# Editing a minibinder against a Gordonia ANTAR domain-containing protein

The target is an ANTAR domain-containing protein from Gordonia, possibly a single domain of it.

Target sequence: MTLAQPMTSEVIDPESLGTESCGCDTGFATAISMAEAAADRNPAWWNEIRTNADDALDAAYCSSELLGALLQSAAHRLGVPAADIWAHIRRTGELPL

Starting binder: MKEEFKELVREFKELAEELAEVAPEEIVRLIPSAVEAYDEAVRKAERGELSDDDIELLIPLLRAHIRFTPQVIRVFRKSEEEEEANN

A model of the two together, with the target as the first chain:
């Protein structure tokens, strides 16, 4: 079962062939921005981030709202200013535990 | 994609149950709406009523929940331990 091999062959290509858009956490950054916009109670900003997902709107917004509240509450208990937590998450992909 | 989406929703819901045991009320209050909305989204996906664009929006949000909820649960549990120790 050594089938680990070829994922790698499709991984690091010119960006047009790059698998994970990956490079860079594009979906992750969008999700964090949606969570931040919901946590700031800024639906106009949230609506600018979402695109063409009208049938998923309730799930996306409720999910953004919950995620934003989770991360802000954790930041408060960690002693991190709310503005700093979003930059940290975007930079590292983790809470500053 | 549709199978991955449904699996991620299942994982989110399991974590949401655990989160509800430790989270403050303002967070617990948000959980039912998110769970119900994802349950409806799964039903739409099973009926072919979610586009690929809809699913592509939801998957990163679900992955973020799955990544961060365990970390947040640890933060909430640590806060409870600190409150008990200070009593």
């Amino acid at each position: 079962m050594t089938l680990a091999q070829p994922m790698t062959s499709e991984v690091i290509d010119p960006e047009s062939l790059g698998t994970e858009s990956c490079g860079c956490d594009t979906g992750f950054a969008t999700a964090i921005s949606m969570a931040e916009a919901a946590a700031d109670r800024n639906p106009a900003w949230w609506n600018e981030i979402r695109t063409n997902a009208d049938d998923a709107l309730d799930a996306a917004y409720c999910s953004s709202e919950l995620l934003g509240a989770l991360l802000q509450s954790a930041a408060h208990r960690l002693g991190v200013p709310a503005a700093d937590i979003w930059a940290h998450i975007r930079r590292t992909g983790e809470l500053p535990l | 994609m549709k199978e991955e989406f449904k699996e991620l929703v299942r994982e989110f819901k399991e974590l949401a149950e655990e989160l509800a045991e430790v989270a403050p009320e303002e967070i617990v209050r948000l959980i039912p709406s998110a769970v119900e909305a994802y349950d409806e989204a799964v039903r739409k996906a099973e009926r072919g009523e979610l586009s690929d664009d809809d699913i592509e929006l939801l998957i990163p949000l679900l992955r973020a929940h799955i990544r961060f909820t365990p970390q947040v649960i640890r933060v909430f549990r640590k806060s409870e331990e600190e409150e008990e120790a200070n009593n």

All structures and effects on binding described here are computed predictions, not measurements.

## Step 1: proline 60 to glutamate

Changing proline 60 to glutamate, in the binder's third helix, is predicted to be neutral. Like proline, glutamate rests against target Gly27. It also brings a negative charge near target Asp25, apparently at little net cost. The starting design remains the reference, the design on which each step builds and against which it is judged.

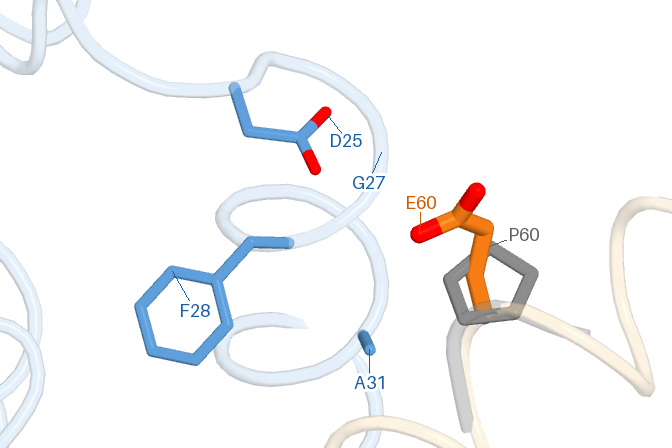
Proline 60 to glutamate near target Asp25 and Gly27, with the old side chain gray, the new one orange and target residues blue. These views use one predicted model apiece and draw its polar contacts as dashes; the text counts only contacts that most of the models share.

## Step 2: alanine 34 to methionine and lysine 44 to arginine

With alanine 34 to methionine and lysine 44 to arginine, both in the second helix, the modelled interface holds level. Methionine extends alanine's contact with target Cys62 to Ser63 and Leu66, while arginine preserves lysine's hydrogen bond to the backbone of target Asp55. The wider coverage brings no evident gain, and neither edit is kept.

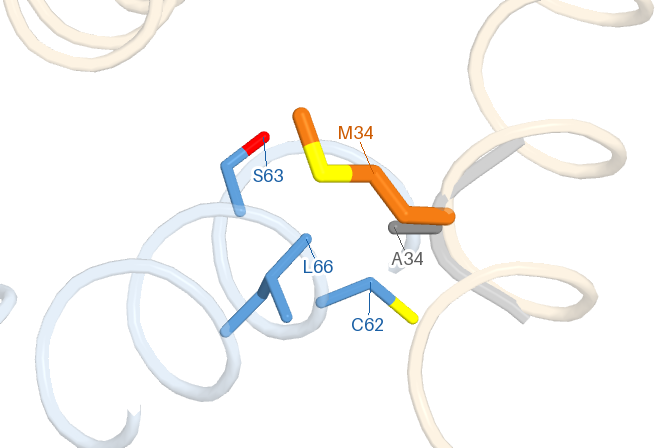
Alanine 34 to methionine, with target Cys62, Ser63 and Leu66.

## Step 3: leucine 61 to tyrosine

The predicted effect of leucine 61 to tyrosine is negative. Both residues reach from the third helix to target Ala31, Met34 and Ala60, although binder Leu57 now loses touch with that last alanine. The contacts leave the result largely unexplained, but a bulky aromatic ring may fit this patch poorly. Leucine stays.

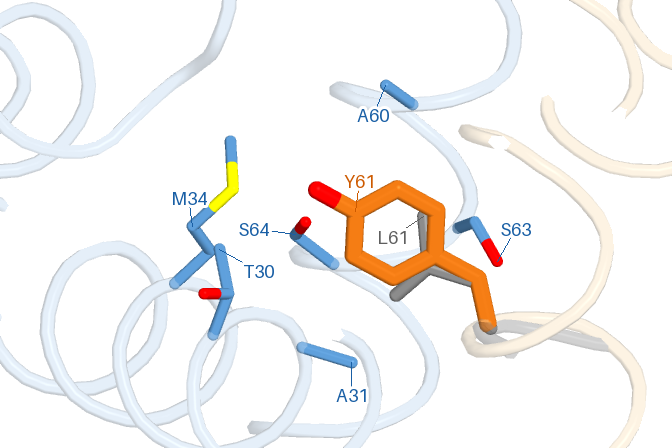
Leucine 61 to tyrosine near target Ala31, Met34 and Ala60, with the old binder laid onto the new pose.

## Step 4: aspartate 54 to phenylalanine

When aspartate 54 changes to phenylalanine, the modelled interface deteriorates sharply. Early in the third helix, aspartate lies against the target loop at Ala53, Asp55 and Ala56, hydrogen bonding to the backbone of the latter two. Phenylalanine touches target Thr30, Ala53 and Ala56 and removes the like-charge pairing with Asp55, but its ring cannot supply those bonds. Putting a large nonpolar group against this polar loop probably costs more than the charge relief returns. The edit is discarded.

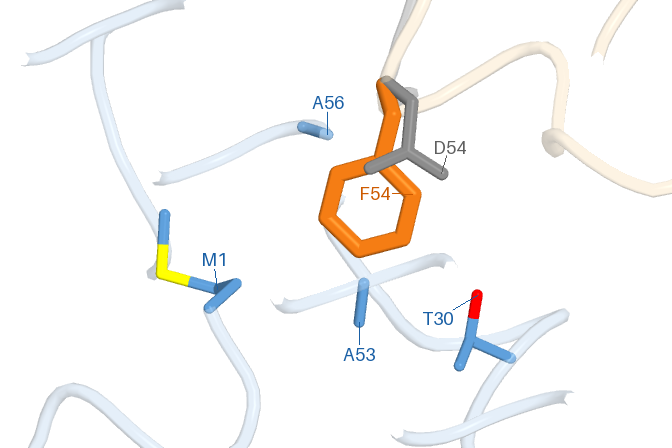
Aspartate 54 to phenylalanine near target Thr30, Ala53 and Ala56, with the old binder laid onto the new pose.

## Step 5: leucine 58 to phenylalanine and histidine 65 to phenylalanine

Combining leucine 58 to phenylalanine with histidine 65 to phenylalanine, both in the third helix, is predicted to be deleterious. Position 58 still meets target Ala56, Ala59 and Ala60. Position 65 gives up its hydrogen bonds to the side chain and backbone of target Ser63, and shifts from Leu66 and Leu67 to Leu66 and Leu70. Farther along, binder Gln71 loses its bond to the backbone of target Leu95. Lost polar anchoring is a plausible cause, though neither edit is tested alone. The reference is unchanged.

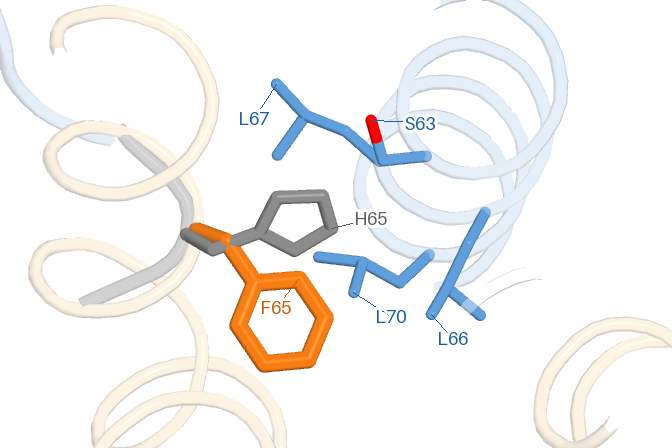
Histidine 65 to phenylalanine, with target Ser63, Leu66, Leu67 and Leu70.

## Step 6: leucine 50 to phenylalanine and proline 60 to tyrosine

The modelled interface deteriorates with leucine 50 to phenylalanine and proline 60 to tyrosine. In the loop before the binder's third helix, Phe50 retains leucine's contact with target Asp55 and adds Ala56. Tyr60 meets target Gly27, as proline does. These similar contacts offer no clear cause, and both edits are dropped.

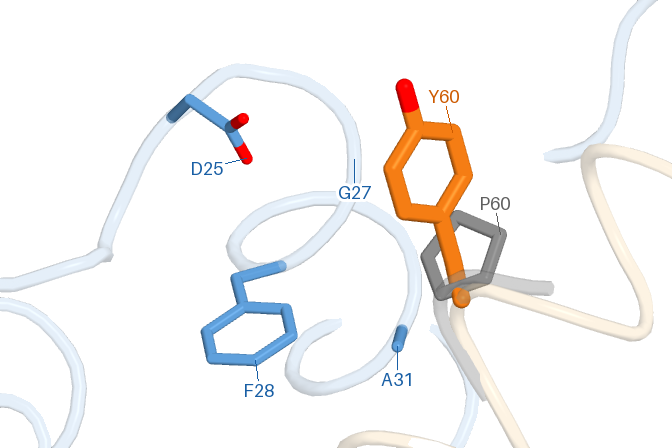
Proline 60 to tyrosine, with target Asp25, Gly27, Phe28 and Ala31.

## Step 7: threonine 69 to alanine

Threonine 69 to alanine has a neutral predicted effect. This third-helix threonine only grazes target Leu70, and alanine has no lasting contact with the target. The side chain seems to contribute little to recognition, and the reference keeps Thr69.

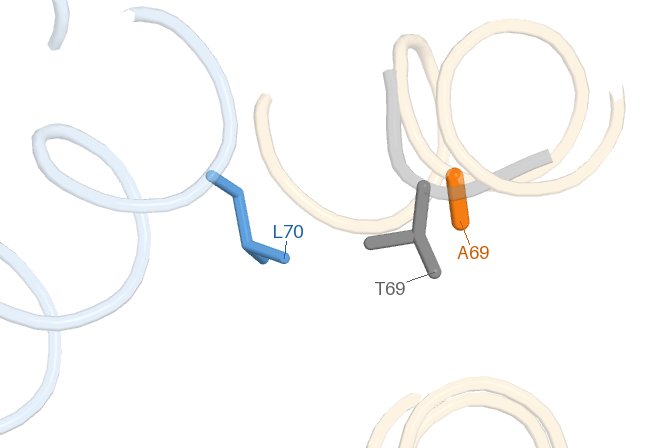
Threonine 69 to alanine beside target Leu70.

## Step 8: aspartate 54 to serine

With aspartate 54 to serine, the modelled interface improves. Serine gives up aspartate's bonds to the target backbone, but hydrogen bonds to target Asp55 without bringing a like charge next to it. Binder Ser51 now also bonds to Asp55, through both side chain and backbone, and binder Leu57 trades target Ala60 for Arg50.

Phenylalanine also removes the charge and fares far worse, so neutrality alone is insufficient. The likely advantage of serine is that it is small and can donate a hydrogen bond to an acidic partner. This design becomes the reference.

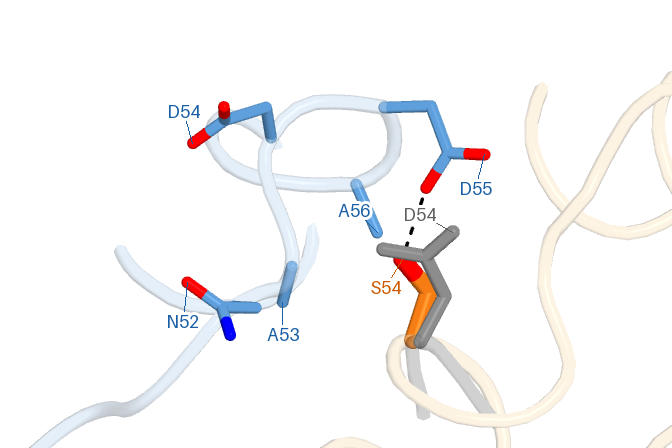
Aspartate 54 to serine, with target Asn52, Ala53, Asp54, Asp55 and Ala56.

## Step 9: serine 54 to aspartate and leucine 57 to isoleucine

For serine 54 to aspartate together with leucine 57 to isoleucine, the predicted effect is negative. The like-charge pairing with target Asp55 returns, and the hydrogen bonds from binder positions 51 and 54 disappear. One helical turn away, Ile57 keeps target Ala53 but misses Met34 and Arg50, which leucine reaches. Undoing step 8 could account for the decline, leaving isoleucine's share uncertain. Ser54 and Leu57 stay.

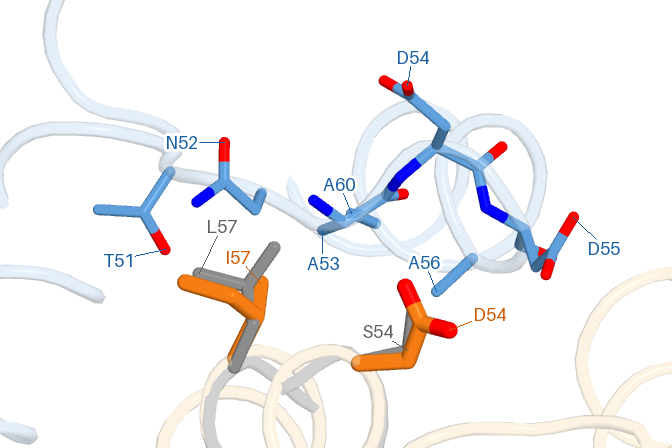
Serine 54 to aspartate and leucine 57 to isoleucine, with target Ala53, Asp55, Ala56 and Ala60.

## Step 10: serine 79 to glutamate

Serine 79 to glutamate leaves the modelled interface about as good as before. Late in the third helix, serine just brushes target Arg77, whereas glutamate lies against it and forms a salt bridge. Ion pairs at an interface's edge often earn little because water competes for both charges, which may apply here. The edit is not adopted.

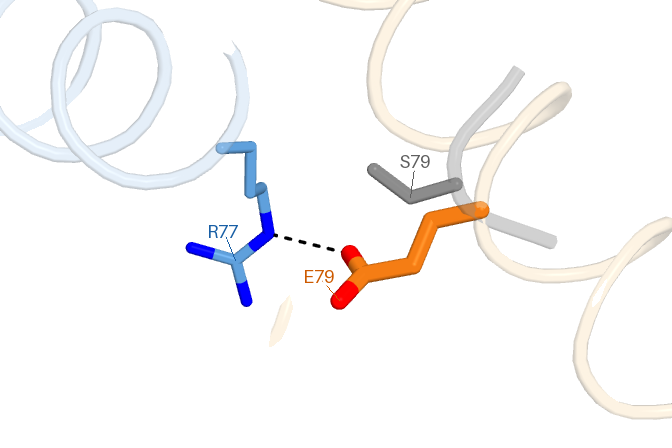
Serine 79 to glutamate beside target Arg77.

## Step 11: leucine 19 to methionine and arginine 63 to glycine

Together, leucine 19 to methionine and arginine 63 to glycine are predicted to make little difference. Methionine takes over leucine's hydrophobic contact from the first helix to target Leu70. Position 63, in the third helix, has no persistent target partner with either residue. Recognition appears undisturbed, and the reference stands.

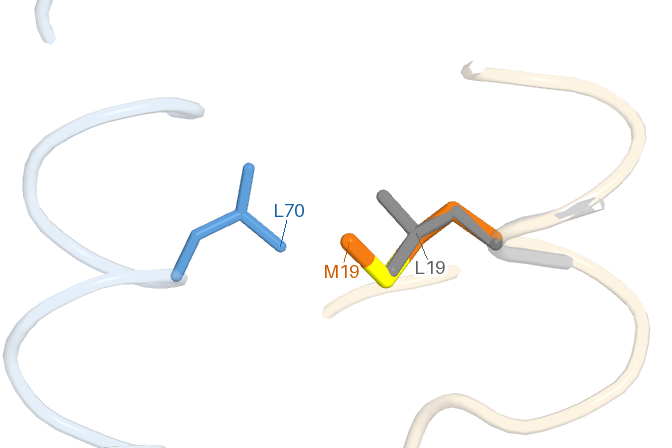
Leucine 19 to methionine beside target Leu70.

## Step 12: leucine 50 to alanine and arginine 67 to isoleucine

Pairing leucine 50 to alanine with arginine 67 to isoleucine is predicted to be deleterious. The shortened loop residue scarcely reaches target Asp55, which leucine lies against. In the third helix, isoleucine cannot reproduce arginine's hydrogen bond to the backbone of target Gly93 and only skims that residue. Either loss could matter, and neither edit is carried forward.

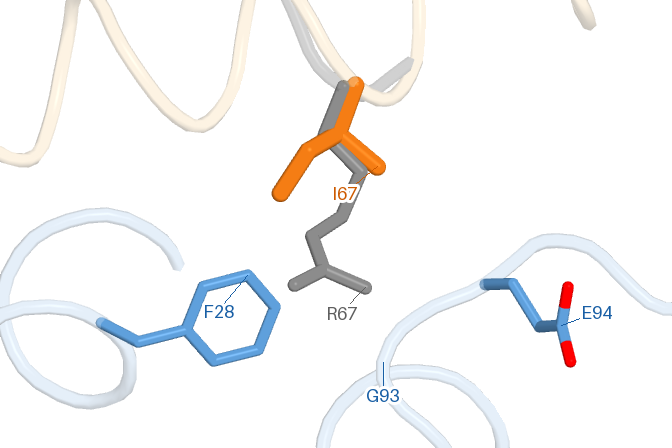
Arginine 67 to isoleucine, with target Phe28, Gly93 and Glu94.

## Step 13: leucine 61 to serine and valine 75 to isoleucine

The predicted effect of leucine 61 to serine and valine 75 to isoleucine is neutral. Ser61 exchanges nonpolar contacts with target Ala31, Met34 and Ala60 for a hydrogen bond to Ser63. Farther down the same helix, Ile75 keeps target Arg77 and Leu78 but loses Ala74. Gains and losses may cancel. Compared with step 3, this suggests that position 61 tolerates shrinking better than enlargement, though the second edit clouds the comparison. Neither is retained.

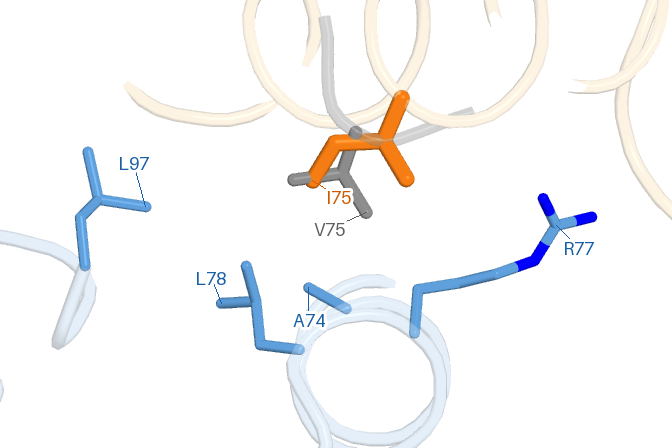
Valine 75 to isoleucine, with target Ala74, Arg77, Leu78 and Leu97.

## Step 14: alanine 37 to lysine and phenylalanine 68 to tryptophan

After alanine 37 to lysine and phenylalanine 68 to tryptophan, the modelled interface deteriorates. Lys37, in the second helix, keeps alanine's contacts with target Asp58 and Ala59 and adds a salt bridge to the aspartate. In the third helix, Phe68 occupies a largely hydrophobic site formed by target Phe28, Leu71, Ile89, Gly93, Glu94 and Leu95. Tryptophan exchanges Glu94 for Ile32 and hydrogen bonds to the Gly93 backbone.

Meanwhile, binder Leu19 parts from target Leu70. The larger residues may shift how the helices sit, but neither can be singled out. Both are set aside.

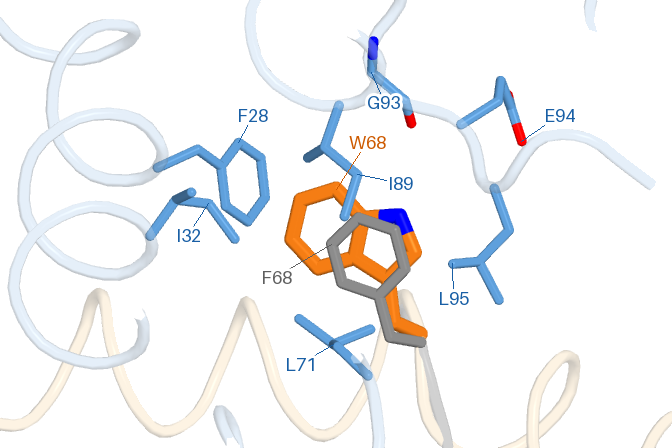
Phenylalanine 68 to tryptophan, with target Phe28, Ile32, Leu71, Ile89 and Gly93.

## Step 15: proline 60 to asparagine and phenylalanine 68 to leucine

The combination of proline 60 to asparagine and phenylalanine 68 to leucine is predicted to be beneficial. Asn60 maintains the contact with target Gly27. Leu68 retains target Phe28, Leu71, Ile89 and Glu94 while releasing Gly93 and Leu95. Elsewhere, binder Ala37, Leu61 and Ala64 gain target Cys62, Ser63 and Phe28, respectively. Binder Ser51 loses its side-chain bond to target Asp55, and binder Leu57 leaves target Arg50 and Ala53.

A smaller hydrophobic residue may seat more easily, and replacing proline may relax the helix, although glutamate at 60 brings no gain alone. The credit cannot be divided, and both edits enter the reference.

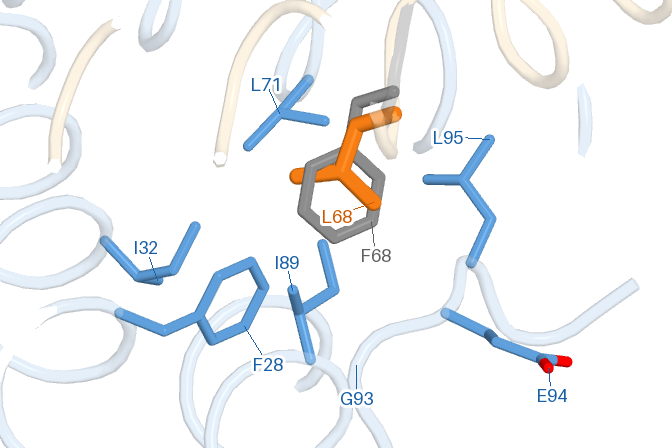
Phenylalanine 68 to leucine, with target Phe28, Leu71, Ile89 and Glu94.

## Step 16: glutamate 56 to glutamine

Glutamate 56 to glutamine is predicted to be neutral. Neither side chain engages the target consistently from this third-helix position, so removing the charge probably changes little that the target encounters. The reference keeps Glu56.

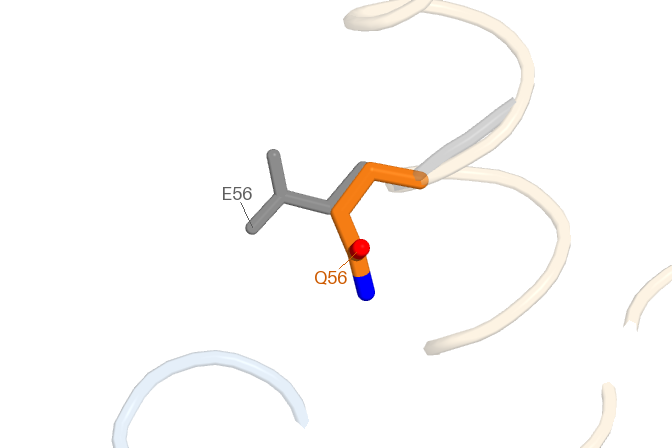
Glutamate 56 to glutamine, with no target residue close enough to be drawn.

## The resulting design

The best design overall comes from step 15 and carries aspartate 54 to serine, proline 60 to asparagine and phenylalanine 68 to leucine. Its interface is confidently modelled and predicted to be far better than the starting one.

Final binder: MKEEFKELVREFKELAEELAEVAPEEIVRLIPSAVEAYDEAVRKAERGELSDDSIELLINLLRAHIRLTPQVIRVFRKSEEEEEANN

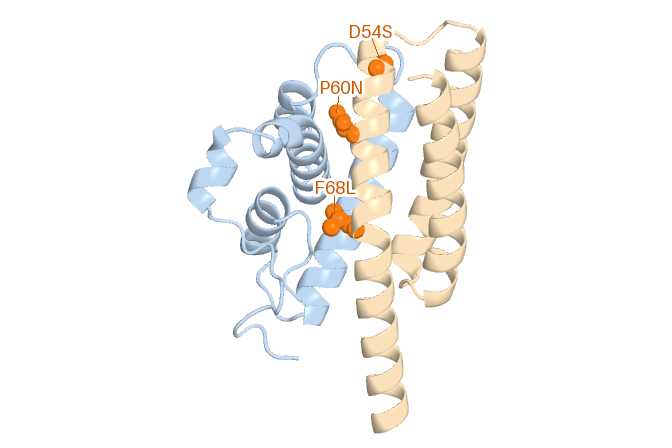
The final complex, with the target pale blue, the binder pale orange and side chains that differ from the start as orange spheres.

## What the predictions favor for this target

The modelled interface rests on nonpolar side chains. Binder Phe12, Leu19, Ile27, Leu30, Ile31 and Val72 cover the target's Leu66 and Leu70 surface, while binder Val75 and Phe76 continue toward target Arg77. Binder Leu58 and Leu61 meet small target alanines, and Leu68 occupies the site between target Phe28, Leu71 and Ile89. The predictions favor moderate, aliphatic residues at these three positions, with the evidence at 58 and 68 coming from paired edits.

The clearest preference is for a small, uncharged hydrogen-bond donor at binder position 54, facing target Asp55. Aspartate does less well there and phenylalanine far worse. The predictions also favor retaining binder Leu50 beside that loop, His65 for its bonds to target Ser63 and Arg67 for its bond to the target Gly93 backbone, though none is tested alone. Binder Tyr38, Lys44 and Gln71 supply further hydrogen bonds, and Asn60 accompanies Leu68 in the favored design.

Added aromatic bulk is the main thing to avoid, since every step that introduces an aromatic residue has a negative predicted effect. Salt bridges to target Asp58 or Arg77 bring no predicted gain in the designs tried, and neither do edits at the peripheral binder positions 56, 63 and 69.